The target is a DUF4326 domain-containing protein from unclassified Caudoviricetes.

Target sequence: MTAKGRVLNMKRDGYPADAVCIDRGTAYGNPYVIGVHGKTRDEVCDLHMEYARKRAAENPAWLEYLRGKDIVCYCKPKRCHGDNYTILLYGDAS

Starting minibinder sequence: SSDEEELEEVVEGIKEYGEESPDYTPEMRAEAKRLTAIAKKGGPEGKKALKELKKILLFLAKQLQ

Co-folded model of the target and the binder:
Amino acid sequence: MTAKGRVLNMKRDGYPADAVCIDRGTAYGNPYVIGVHGKTRDEVCDLHMEYARKRAAENPAWLEYLRGKDIVCYCKPKRCHGDNYTILLYGDAS
Amino acid sequence: SSDEEELEEVVEGIKEYGEESPDYTPEMRAEAKRLTAIAKKGGPEGKKALKELKKILLFLAKQLQ
Repeated sequence: MTAKGRVLNMKRDGYPADAVCIDRGTAYGNPYVIGVHGKTRDEVCDLHMEYARKRAAENPAWLEYLRGKDIVCYCKPKRCHGDNYTILLYGDAS
Repeated sequence: SSDEEELEEVVEGIKEYGEESPDYTPEMRAEAKRLTAIAKKGGPEGKKALKELKKILLFLAKQLQ
């Protein structure tokens, strides 16, 4: 019944009324910083995937809150930790 | 990992988050360029400049909250 949520960019797509912000000020931020924890965007997103898997295993409600909702970042069309949530919720990034 | 390698990584992070952050002003961009030049020279002043660049990096990353 619930449609698959999209990963949106604040500057490009705006902030739809029922979307969830996933930046570093929220419970869904990527704690890994390019230039600190990894050399590249891919590296910090890979670190985030492991983190998100563990967090969701420990508290499934944290991840399930995002199901069916658009999520907003500043990164798209570049790879974004929001893509990891899509993979964990729906089984692939498409 | 050398200070030069760390500098390259920090500069890349600033570039990436700077493209995204609404608070990366022309003034801050100019300061980052100045600090990068000093950091490339190395030595005590270069290490101080690298520390300041890391502060800019973390500020920009936090602004994406």

All structures and effects described here are model predictions, and none has been tested by experiment.

The first design makes the replacement V10->F in helix 1 of the binder, and predicted affinity goes down. Neither version settles into a reliable binding geometry, so no contact explains the cost of the larger ring. The starting sequence remains the template, the best design so far and the one on which each new replacement is made.

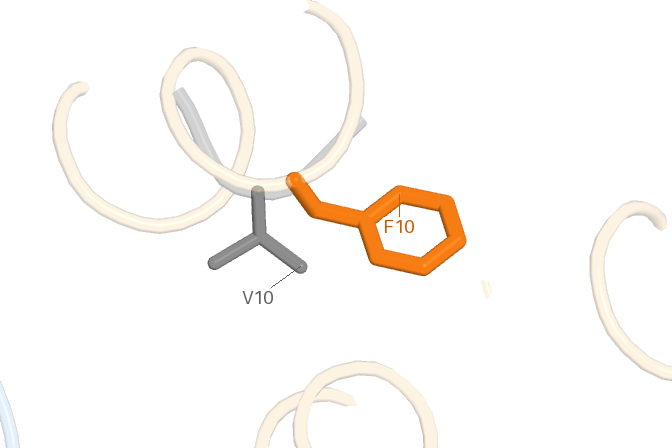
V10->F, with the old binder laid onto the new pose, the old side chain gray and the new one orange; target residues, blue in close-ups, are too distant to appear. In every panel, a dashed line is a polar contact in that particular model; only those that persist from model to model count as bonds in the text.

In the presence of E16->D in helix 1 and L57->V in helix 3, predicted binding appears essentially unaffected. Each replacement shortens a side chain while keeping its acidic or hydrophobic character. The binder still has no defined position on the target, so the result says little about either site, and neither change is kept.

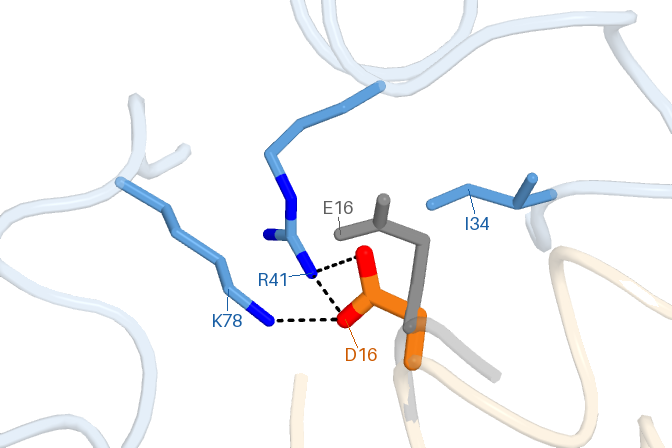
E16->D beside target residues I34, R41 and K78.

Carrying E9->A in helix 1, the binder is predicted to bind more strongly than the template. A well-defined complex now emerges, in which A9 rests against target K39. Although glutamate might seem the natural partner for lysine, a methyl group may fit this spot more easily, and alanine also favors helix formation. This design becomes the template.

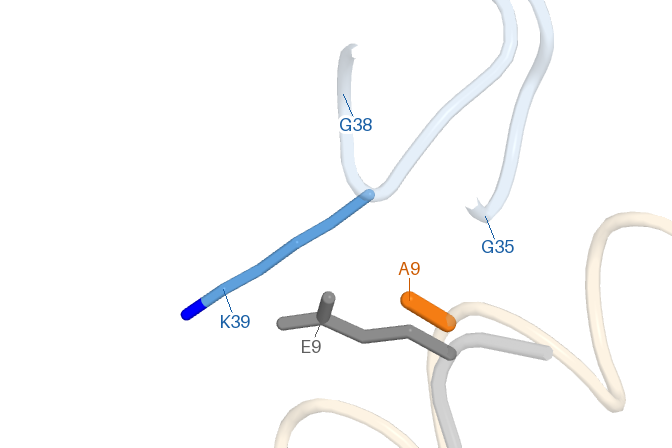
E9->A with target G35, G38 and K39.

It seems that G13->S, placed in helix 1 of the template, is highly unfavorable to predicted binding. G13 only grazes target I34, yet with serine the binder can no longer be placed reliably. Glycine probably lets the helix approach the target loop more closely than even a small side chain allows. G13 stays.

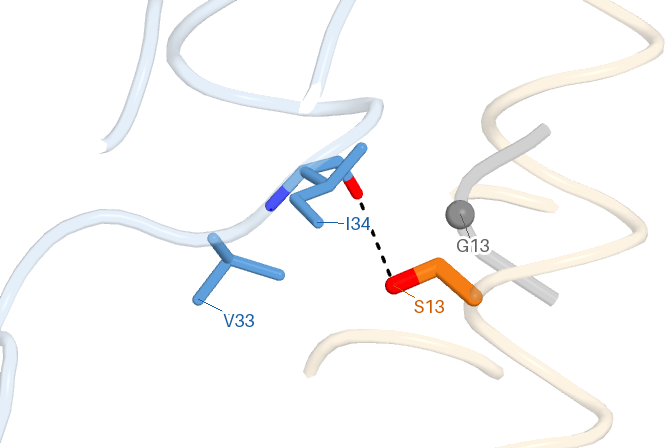
G13->S next to target V33 and I34.

Predicted affinity for the P22->Y variant, altered in the loop after helix 1, goes up. Proline makes no lasting contact, whereas tyrosine lies against target K11 and Y74. An aromatic ring suits both the hydrocarbon stem of a lysine and a second ring, and the added buried surface plausibly accounts for the gain. Y22 joins A9 in the template.

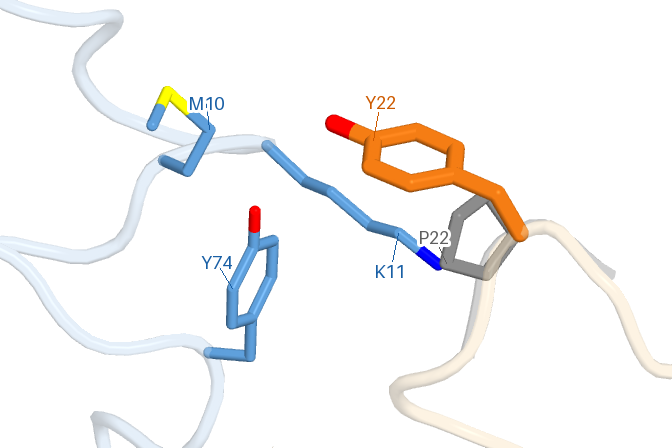
P22->Y with target M10, K11 and Y74.

With L57->F and K62->R together in helix 3, modelled binding appears greatly diminished. In the template, L57 sits against target V33 and G35, while K62 has no regular partner. The variant loses its defined binding geometry. Crowding of the target loop by phenylalanine is a reasonable suspicion, but the two effects cannot be separated, and both replacements are dropped.

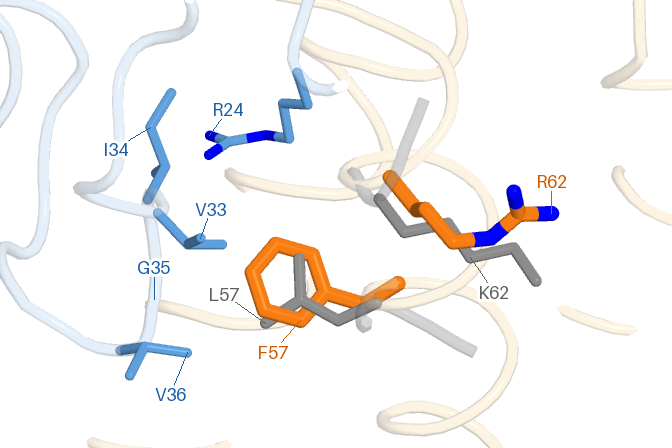
L57->F and K62->R, shown with target R24 and the stretch from V33 to V36.

Carrying A9->H in helix 1, the binder is expected to be far weaker than the template. Histidine meets target K39 just as alanine does, so the contacts alone do not explain the loss. Since alanine outperforms both glutamate and histidine, the position seems to prefer a small, nonpolar side chain. A9 is retained.

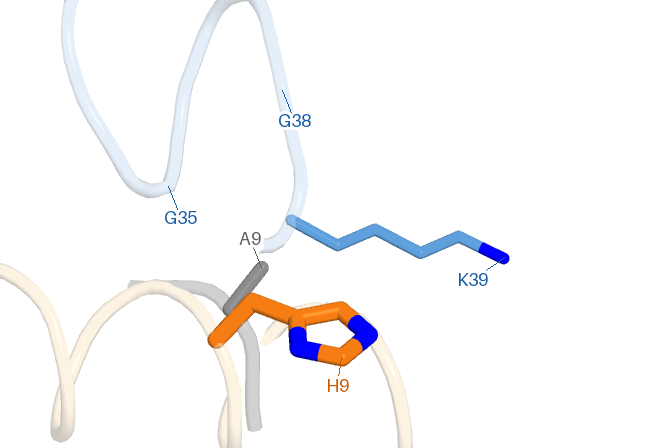
A9->H near target G35, G38 and K39.

The replacement Q63->D in helix 3 seems inconsequential for predicted binding. Neither residue engages the target consistently, and the new negative charge presumably gains nothing without a partner in reach. The template keeps Q63.

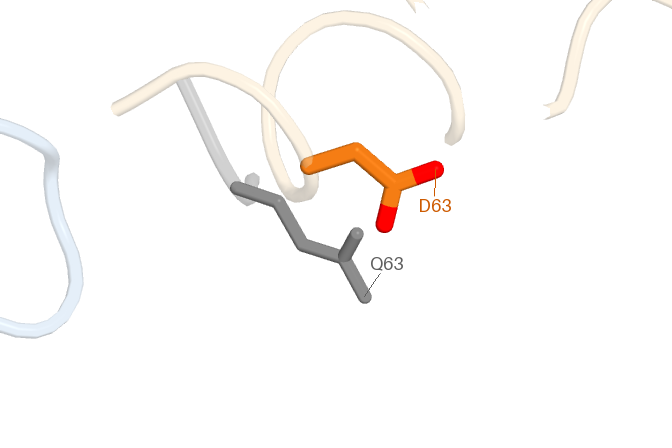
Q63->D, with no target residue near enough to be drawn.

Predicted affinity for the design combining E20->R in helix 1 and Q65->M at the C-terminus falls sharply. E20 forms a salt bridge with target R41, hydrogen-bonds through its backbone to target K11, and lies against target Y74 and C75. Arginine keeps the Y74 contact but pairs with target D23 instead. At position 65, a glancing contact with target D23 and R24 becomes an equally light one with R24 and G25.

The whole binder also shifts. Its L57 and L58 reach target V36 and its L64 reaches target R24, but E16 and E19 lose their salt bridges to target K78, and E19 its backbone hydrogen bond to target K11. Reversing a charge beside this basic patch is the likelier cause, although methionine may contribute. Neither replacement is kept.

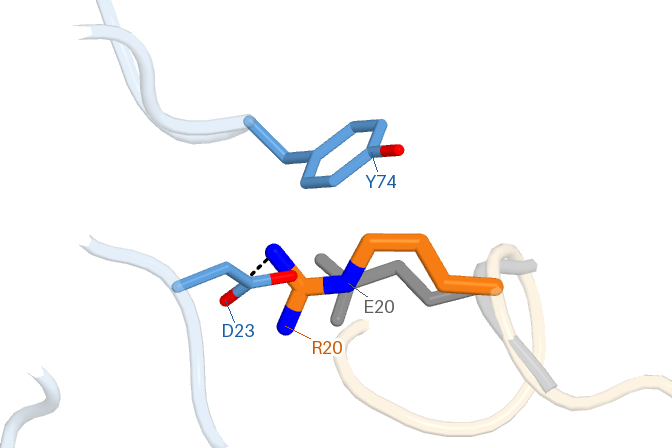
E20->R with target D23 and Y74, the old binder laid onto the new pose.

In the presence of G13->Y in helix 1, predicted binding appears severely diminished. The light contact between glycine and target I34 gives way to a complex with no dependable geometry. A ring could in principle cover an isoleucine, but the similar results for serine and tyrosine suggest that there is no room for a side chain here. Glycine remains.

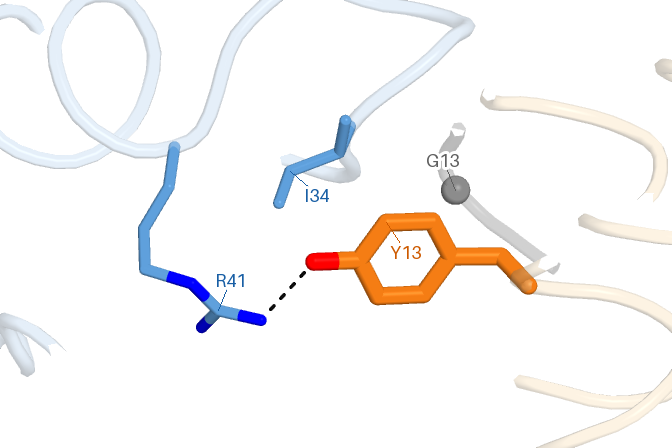
G13->Y alongside target I34 and R41.

Carrying A61->E in helix 3 and Q65->R at the terminus, the binder is predicted to be weaker than the template. E61 preserves alanine's contact with target V33 and adds a salt bridge to target R24. R65 also leans on R24, which glutamine only brushes, while binder L57 loses its contact with target V33. That lost hydrophobic packing, or the added positive charge near R24, may outweigh the new ion pair. The pair is discarded without either replacement being singled out.

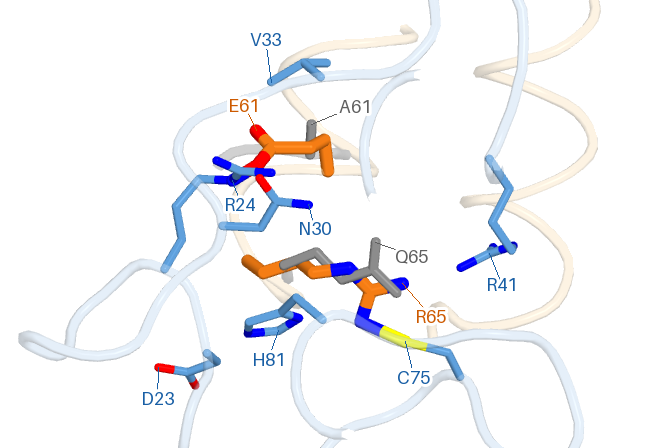
A61->E and Q65->R among target residues including D23, R24, V33 and R41.

It seems that L64->V and Q65->E, placed in the template's C-terminal tail, are highly favorable to predicted binding. V64 keeps leucine's contact with target Y74 and adds backbone hydrogen bonds to target R24, one of them main chain to main chain. Where Q65 only skims target D23 and R24, E65 forms a salt bridge with target R41, rests against C73 and C75, and makes backbone hydrogen bonds to the target's H81 and N30 main chain. Binder E20 gives up its contact with target C75.

The tail now appears anchored. The acid complements target R41, and the shorter valine may help the backbone settle, though the credit cannot be divided between them. Both replacements enter the template.

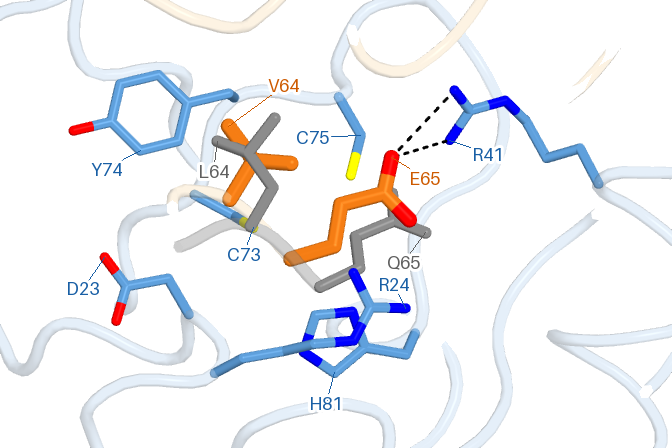
L64->V and Q65->E with target R24, R41, C73, Y74, C75 and H81.

Predicted affinity for the terminal E65->D variant stays about the same. Aspartate preserves the salt bridge to target R41, the backbone bonds to target N30 and H81, and the contact with target C75. It no longer reaches target C73, while binder S21 gains a backbone hydrogen bond to target K11. Either length of acid apparently serves, and the template keeps E65.

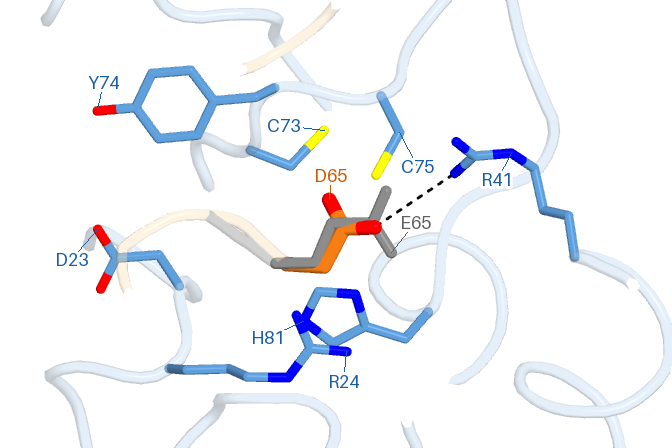
E65->D amid target residues including R41, C73, C75 and H81.

In the presence of L57->H in helix 3, computed binding appears greatly diminished. Leucine covers target V33 and G35, whereas the histidine variant finds no reliable placement. A polar ring is probably a poor match for this nonpolar surface, and its shape may matter too, as the earlier design containing F57 hints. L57 stays.

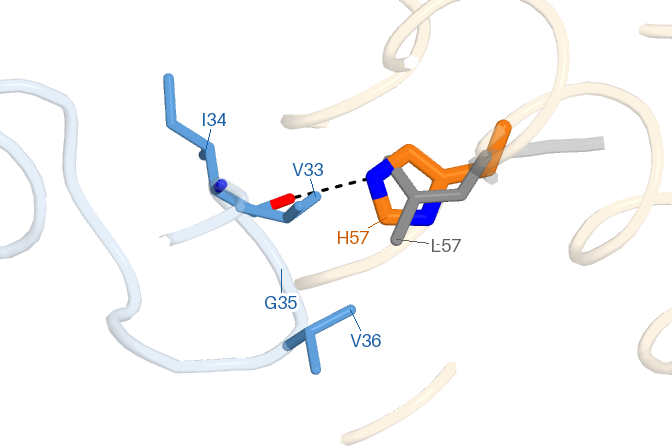
L57->H beside target V33, I34, G35 and V36.

Carrying Y22->P, which restores the original loop residue, the binder is expected to be weaker than the template. The contacts of position 22 with target K11 and Y74 disappear. Binder E20 regains target C75, while binder E65 loses target C73. The reversal supports the view that the ring contributes even with the tail anchored, and Y22 is retained.

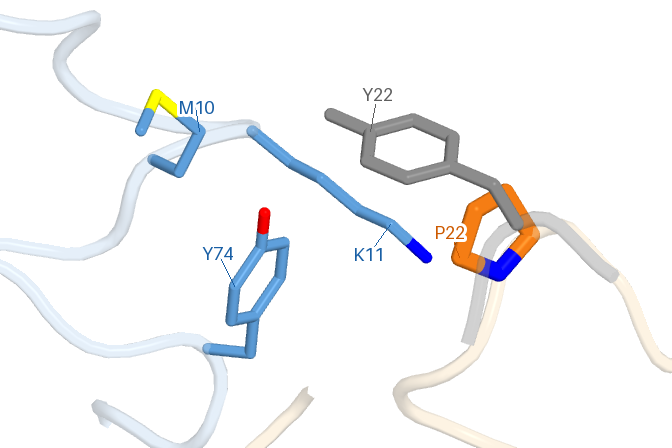
Y22->P near target M10, K11 and Y74.

Placed in helix 1 of the template, E16->W seems highly unfavorable to predicted binding. E16 lies against target I34 and forms salt bridges with target R41 and K78. With tryptophan, the complex loses its defined geometry. The indole cannot replace those ion pairs and may also be too bulky for the site, so E16 remains.

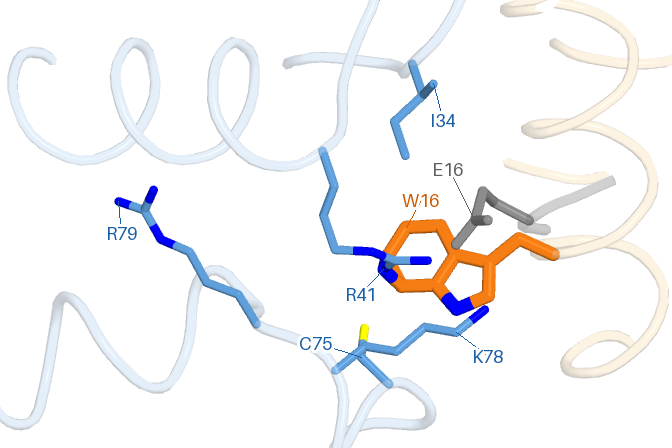
E16->W with target I34, R41, C75, K78 and R79.

The best design overall carries E9->A, P22->Y, L64->V and Q65->E. It has a confidently modelled interface and is predicted to bind far better than the starting sequence.

Final sequence: SSDEEELEAVVEGIKEYGEESYDYTPEMRAEAKRLTAIAKKGGPEGKKALKELKKILLFLAKQVE

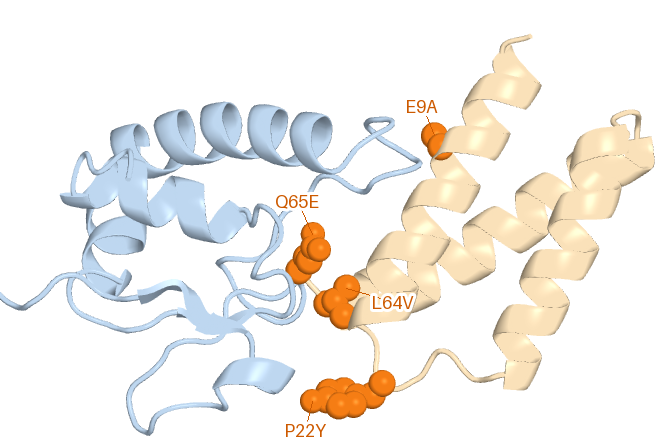
The whole final complex, with the target pale blue, the binder pale orange and the side chains that differ from the start as orange spheres.

Against this target, the predictions favor a binder that offers acids to the basic residues and a close fit to the loop from V33 to G35. In the binder, E16, E20 and E65 converge on target R41, E16 and E19 pair with target K78, and E5 pairs with target K39. Binder V10, E12, Y17, L57 and A61 cover the target loop, with Y17 also hydrogen-bonding to target R24 and the backbone of I34. The preferred side chains are small where helix 1 comes close, with alanine at 9 and glycine at 13, aromatic at 22 and aliphatic at 57. A tail with valine at 64 and either glutamate or aspartate at 65 adds backbone hydrogen bonds to the target.

The predictions disfavor side chains at binder position 13, bulky rings at 9, 10 and 16, histidine at 57 and proline at 22. Phenylalanine at 57, glutamate at 61 and arginine at 20 or 65 also call for caution, although each appears only in a paired replacement. A new salt bridge does not ensure better predicted binding when existing contacts are lost along the way.